Scientist: The target is a cupin from Turicibacter: MSEQNQFYKLKSLNEAQRVIASNSKFRTVYFKFDVGRGLPKHSHNGYATIYVIKGEIGMSFSDGQSYELLTGDFLSFDARVEHDVLATLESEILVTISESLD

The starting nanobody, numbered sequentially, is: QVQLQESGGGLEQAGDSLRLSCAASGLTSRAYAIGWFRQAPGKEREFVAYIWWFSDSTYYTNSVKGRFTISRDNAKNTVYLQMNSLKPEDTAVYYCARSARGIASTNADGYLYWGQGTQVTVSS

This is the structural model for those sequences.
Amino acid sequence: MSEQNQFYKLKSLNEAQRVIASNSKFRTVYFKFDVGRGLPKHSHNGYATIYVIKGEIGMSFSDGQSYELLTGDFLSFDARVEHDVLATLESEILVTISESLD
Amino acid sequence: QVQLQESGGGLEQAGDSLRLSCAASGLTSRAYAIGWFRQAPGKEREFVAYIWWFSDSTYYTNSVKGRFTISRDNAKNTVYLQMNSLKPEDTAVYYCARSARGIASTNADGYLYWGQGTQVTVSS
């Protein structure tokens, strides 16, 4: 199973969502959110990262931890803890999600 | 300078309501949360609730959920804690605190600035 290298100029994307990497180990998704949009409360049986290309993102976890991520901020987290993502400004982010641990 | 001043504490009967205020000054960024903590005699300071300054995002400790409501008035730079259905177990000194940039936590260590506290006493 050969996987081609994929090159993206993210600044050239005109999509609200694009899977930019997907393989047997992880998946990376580009999102563009208008203010007030985001990812509703969910969990994933794995680990994840979020990188804010630009904008402002609020994240809330069911254990009471919460983050306000600004342009250039990076968060690595246990996605098994239920969480949501909310754009508080127009935002672009990269989310990497590991494959399921089971 | 960040300064926080609590007010509104007092003596109440069980079942009554009370509203605490936290007047904040020196807040120049929206990437902060304001939290309420409380400390009963002989106990460690415990988390009650927080609210993010930039949004309505809130979180409550389980023992106050459904009874307490945290809110803010941006025009007055004030955060409120509405405490309904008070119980004797709510008796404590209540503190407001401002978080570090970009983080809101249920742990007091996540908060950099603290008010001096206001006493709430609930009799049975």

Colleague: The structures are computed, and every verdict on binding is a prediction from a modeled interface, not a measurement.

Scientist: What does Ser105→Pro do in the binder's CDR3?

Colleague: It is predicted to impair binding. Ser105 hydrogen-bonds to the target's Gln65, while the mutant has no reliable docking position. Proline lacks the hydroxyl and restricts the backbone, and either could matter.

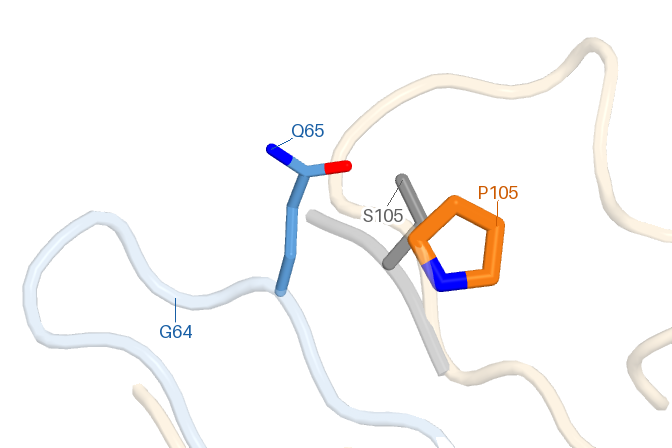
Ser105→Pro near Gly64 and Gln65, with the old side chain gray, the new one orange and target residues blue. Throughout, dashed lines are the polar contacts of just the one model drawn; some don't hold up in repeat predictions, and the text doesn't count them.

Scientist: And Tyr50→Ser, in CDR2?

Colleague: That mutant is a poorer predicted binder. Tyr50 hydrogen-bonds to the backbone of target Gly64 and rests against Ser66. Serine probably cannot reach that far, and the binder's placement becomes uncertain.

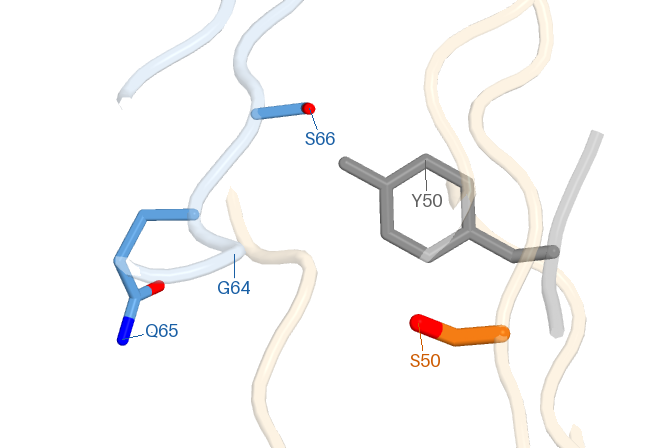
Tyr50→Ser near target Gly64, Gln65 and Ser66.

Scientist: How about Gly102→Tyr in CDR3?

Colleague: It is predicted to be harmful. Gly102 forms a backbone-to-backbone hydrogen bond with target Glu68, on a strand. No dependable complex emerges with tyrosine, perhaps because its ring crowds that close approach.

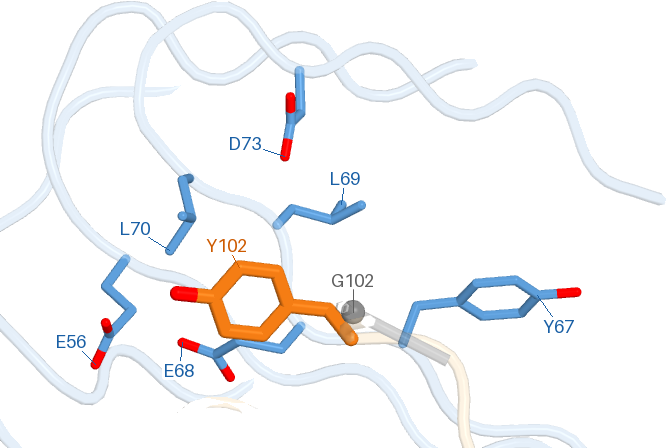
Gly102→Tyr overlaid on the parent's pose, near target Tyr67, Glu68 and Leu70.

Scientist: What about Arg30→Glu/Phe54→Trp, spanning CDR1 and CDR2?

Colleague: We expect a weaker binder, with no settled pose. Arg30 forms a salt bridge with target Glu56, while Phe54 has no persistent contact. Putting an acid opposite an acid may be the trouble, but the replacements cannot be judged separately.

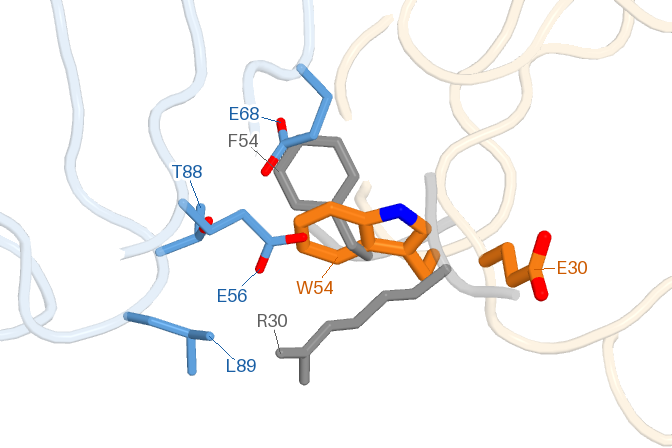
Arg30→Glu/Phe54→Trp near target Glu56, Glu68 and Thr88.

Scientist: And Arg101→Lys in CDR3?

Colleague: It is predicted to impair binding. Arg101 makes a salt bridge to target Asp73, and the mutant cannot be placed with confidence. Lysine keeps the charge, so arginine's reach or its flat, hydrogen-bonding tip may count.

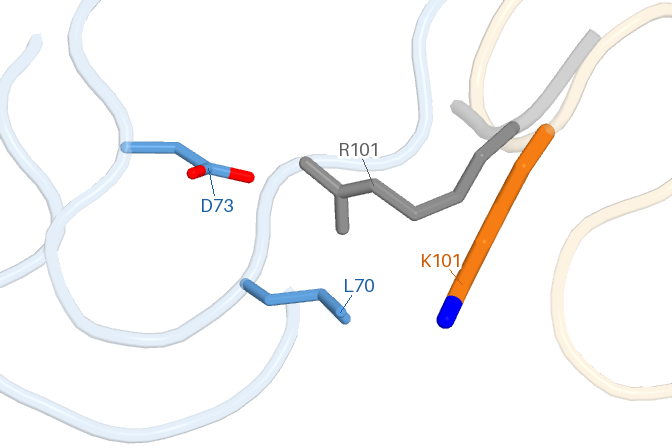
Arg101→Lys near target Leu70 and Asp73.

Scientist: What happens with Tyr50→Lys/Ser57→Thr in CDR2?

Colleague: The pair is predicted to be harmful. In the parent sequence, Tyr50 meets target Gly64 and Ser66, and Ser57 hydrogen-bonds to target Ser60. The mutant's docking is uncertain. Losing the ring would fit the earlier Tyr50 result, though threonine could contribute.

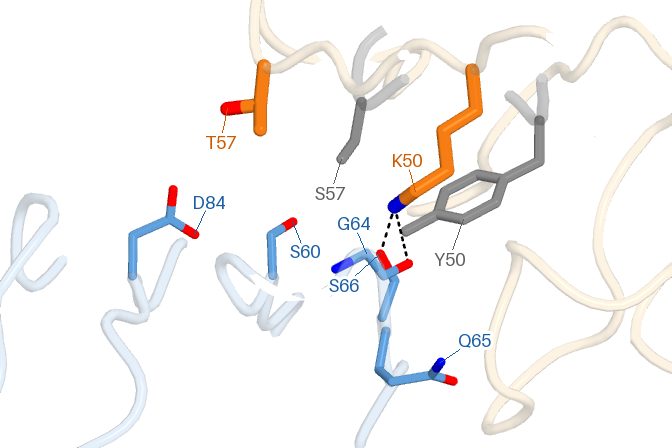
Tyr50→Lys/Ser57→Thr near target Ser60, Gly64 and Ser66.

Scientist: And Phe54→Asp/Ala104→His?

Colleague: This is a poorer predicted binder, without a trustworthy pose. Ala104, in CDR3, pairs its backbone with that of target Ser66, and Phe54 makes no regular contact. Histidine might crowd the pairing, or aspartate might repel the target's glutamates.

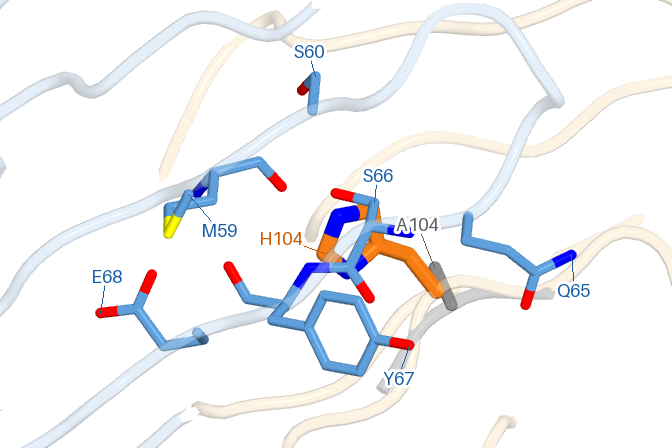
Ala104→His overlaid on the parent's pose, near target Gln65, Ser66 and Tyr67.

Scientist: What does Gly102→Leu do?

Colleague: It is predicted to impair binding. As with tyrosine, no convincing complex forms. The backbone bond to target Glu68 may need glycine's small size or its freedom to adopt unusual angles.

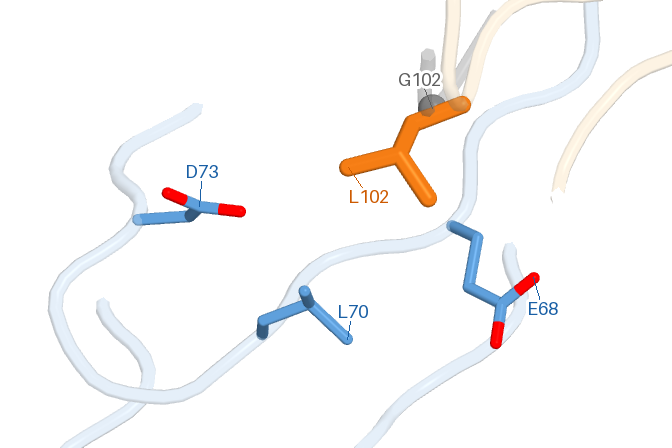
Gly102→Leu near target Glu68, Leu70 and Asp73.

Scientist: How does Trp52→His fare in CDR2?

Colleague: The mutant is expected to be a weaker binder. Trp52 lies across target Ser66, Tyr67 and Glu68 and hydrogen-bonds to Ser66. Histidine's smaller ring presumably covers too little of this strand, and the pose becomes doubtful.

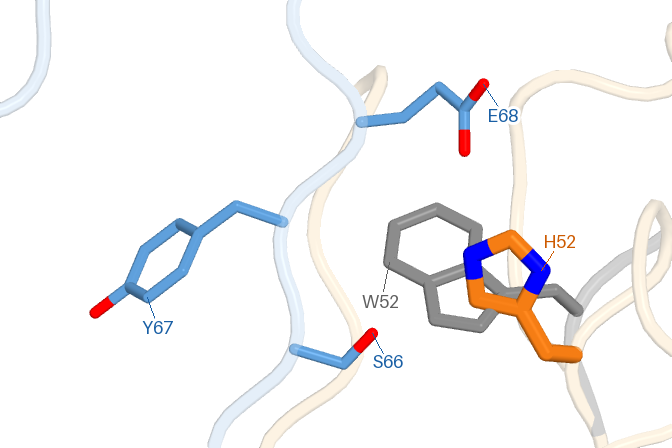
Trp52→His near target Ser66, Tyr67 and Glu68.

Scientist: And Ser55→Leu, also in CDR2?

Colleague: It is predicted to improve binding greatly, and this mutant becomes the parent sequence. Ser55 has no steady partner, whereas leucine settles against target Gly58. Glycine has no side chain, so it plausibly leaves a flat spot for a nonpolar group to cover.

The binder's Phe54 also gains packing with target Glu56 and Gly58, and its Tyr59 with target Asp63. The gain comes despite losing the Arg101 salt bridge, Tyr50's packing on target Ser66 and Trp52's hydrogen bond to it.

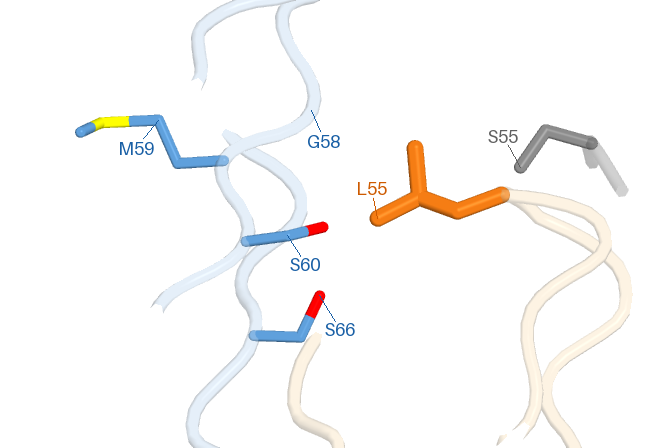
Ser55→Leu near target Gly58, Met59 and Ser60.

Scientist: From there, what does Leu55→Asn do?

Colleague: It gives a much poorer predicted binder. Asparagine leaves target Gly58 and touches target Leu86 instead, while the binder's Arg30 gains a salt bridge to target Glu68. Asparagine is near leucine's size, so nonpolar character seems to be what matters.

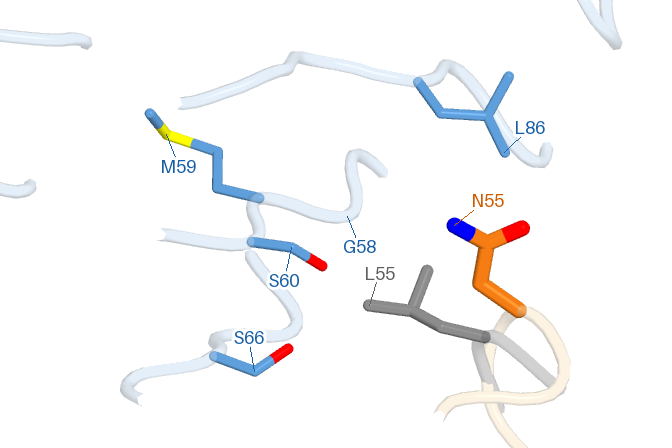
Leu55→Asn near target Gly58, Ser60 and Leu86.

Scientist: What about Phe54→Tyr?

Colleague: That is predicted to be very harmful. Phe54 now nestles against target Glu56, Gly58, Glu68 and Thr88, and tyrosine holds none of these steadily. Its hydroxyl may not fit there. The binder regains the Arg101 salt bridge and its lost contacts with target Ser66, but Tyr59 and Thr106 lose hydrogen bonds to target Ser62 and Gln65.

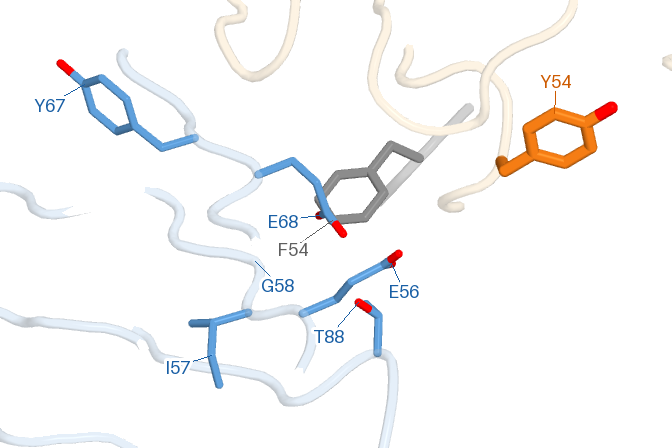
Phe54→Tyr near target Glu56, Gly58, Glu68 and Thr88.

Scientist: And Ser57→Ile?

Colleague: We expect a stronger binder, and the replacement is carried forward. Ser57 has no lasting contact in the current parent sequence, while isoleucine packs against target Gly58 and Ser66, probably extending the nonpolar patch beside Leu55. The binder's Ala31 picks up target Glu68 and Leu70, and Tyr50 hydrogen-bonds to target Ser66, although Phe54 loses most of its packing.

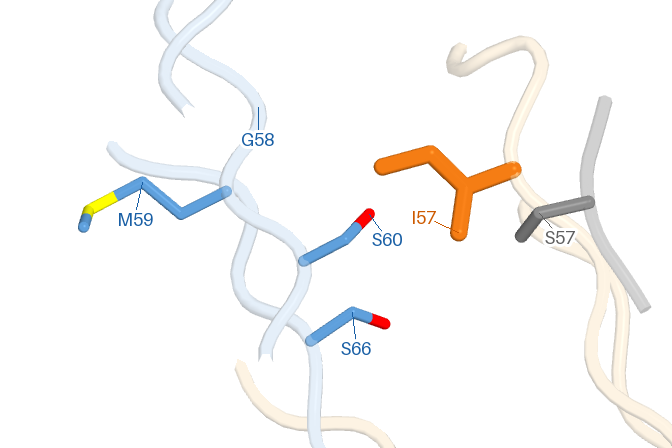
Ser57→Ile near target Gly58, Ser60 and Ser66.

Scientist: What does Phe54→Arg/Gly110→Ile do?

Colleague: The pair is predicted to be helpful, so both join the parent sequence. Phe54 by now only grazes target Glu56 and Glu68, whereas arginine forms a salt bridge with Glu56 as the binder's Arg30 gives up its own. Binder residues Tyr50 and Ile57 gain packing on target Gly64 and Ser60, respectively, though Tyr50 and Ala31 lose some elsewhere.

Position 110, in CDR3, has no steady target contact before or after. The new charge pair is an appealing explanation, but isoleucine could act indirectly, and neither replacement appears alone.

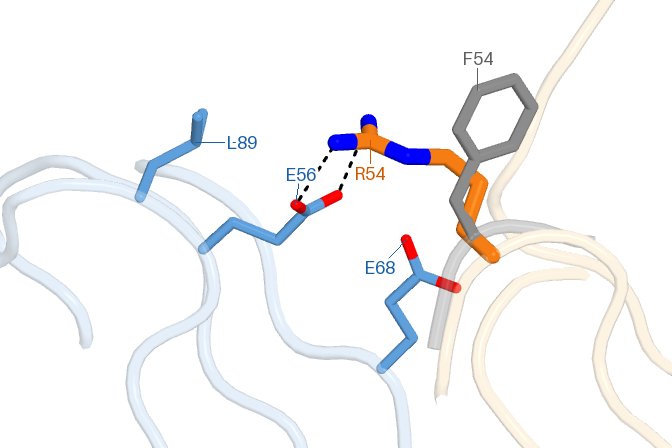
Phe54→Arg near target Glu56, Glu68 and Leu89.

Scientist: How about Tyr59→Val in CDR2?

Colleague: It is predicted to impair binding severely. Tyr59 lies against target Gly64, which valine hardly reaches. Nearby, the binder's Tyr50 stops packing on Gly64, and Trp52's hydrogen bond and Ile57's packing with target Ser66 both disappear.

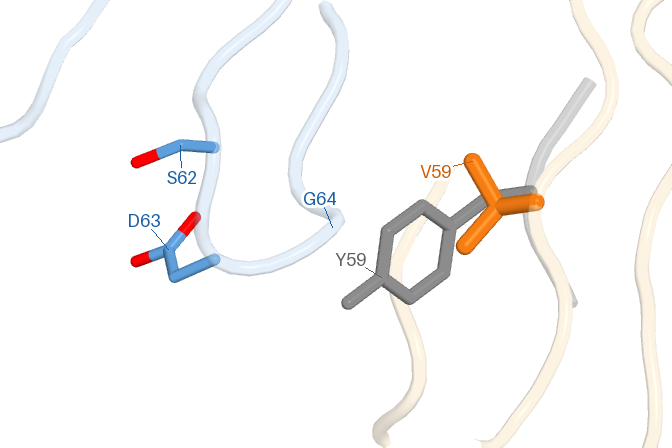
Tyr59→Val near target Ser62, Asp63 and Gly64.

Scientist: And Tyr59→Pro?

Colleague: That is predicted to be harmless, with no clear gain, so the parent sequence stays. Proline also just brushes target Gly64, and Tyr50 again loses its packing there, so those losses alone cannot explain valine's result. Here the binder regains Arg30's salt bridge to target Glu56 and Ala31's contact with target Leu70, and Tyr50 bonds to the backbone of target Ser66. These may compensate, but the contacts don't show why the two replacements differ.

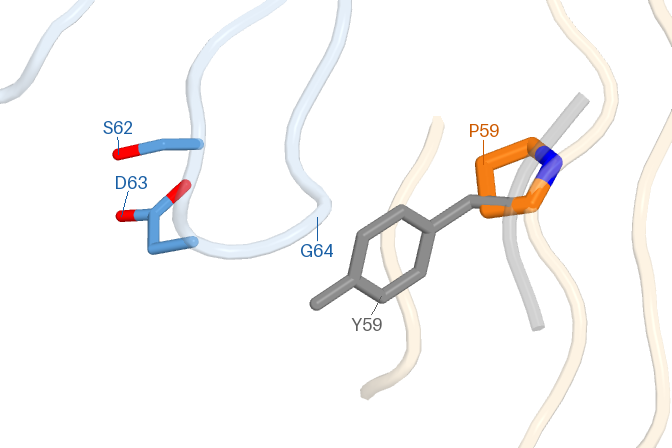
Tyr59→Pro near target Ser62, Asp63 and Gly64.

Scientist: What happens with Leu55→Arg?

Colleague: The mutant is expected to be a weaker binder. Leu55 touches target Gly58 and Glu68. Arginine adds a salt bridge to Glu68 but abandons Gly58, while the binder's Ile57 loses target Ser60 and Ser66, and Tyr50 trades its hydrogen bond to Ser66 for packing. A charge pair apparently cannot replace the nonpolar patch.

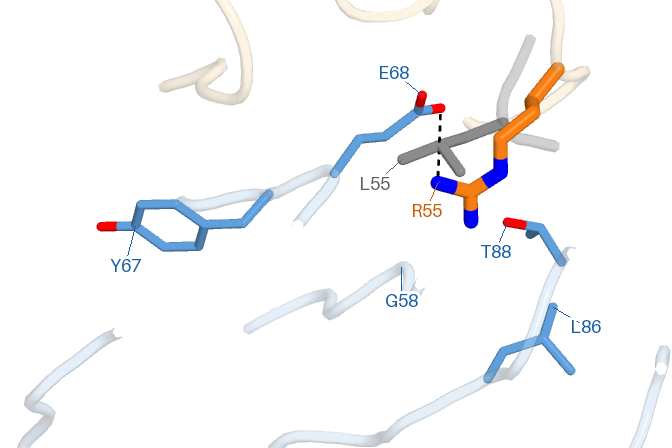
Leu55→Arg near target Gly58, Glu68 and Leu86.

Scientist: Which design comes out best overall?

Colleague: The one carrying Phe54→Arg/Ser55→Leu/Ser57→Ile/Gly110→Ile. It is a far better predicted binder than the starting nanobody, with a confidently modeled interface.

Its sequence is: QVQLQESGGGLEQAGDSLRLSCAASGLTSRAYAIGWFRQAPGKEREFVAYIWWRLDITYYTNSVKGRFTISRDNAKNTVYLQMNSLKPEDTAVYYCARSARGIASTNADIYLYWGQGTQVTVSS

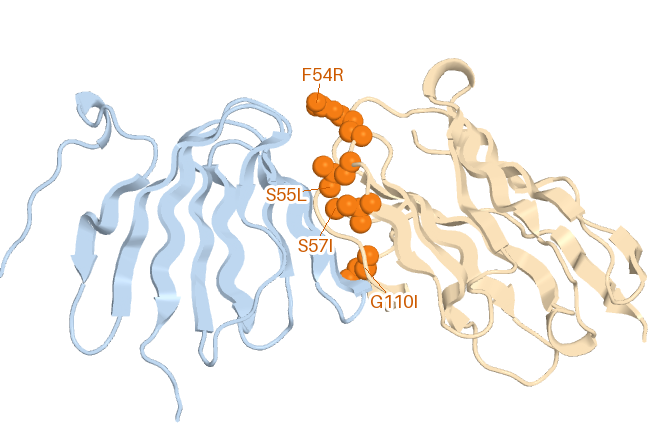
The final complex, with the target pale blue, the binder pale orange and side chains that differ from the start as orange spheres.

Scientist: So what does this target want from a binder?

Colleague: The predictions favor a CDR3 that lies along the target's strand, with Gly102 and Ala104 bonding backbone to backbone with target Glu68 and Ser66. Between them, Ile103 packs on target Tyr67. On either side, Arg101 pairs with target Asp73 and Ser105 meets target Gln65.

In CDR2, they favor large aromatics at 50 and 52, covering the target from Gly64 to Glu68, and nonpolar side chains at 55 and 57, against target Gly58, Ser60 and Ser66. Arg54 opposite target Glu56 looks suitable, though its benefit cannot be separated from that of Ile110. Position 59 accepts tyrosine or proline.

They disfavor bulk at 102, proline at 105, lysine at 101, smaller side chains at 50 or 52, tyrosine at 54 and valine at 59. Polar or charged residues at 55 are also disfavored, even when they offer a salt bridge.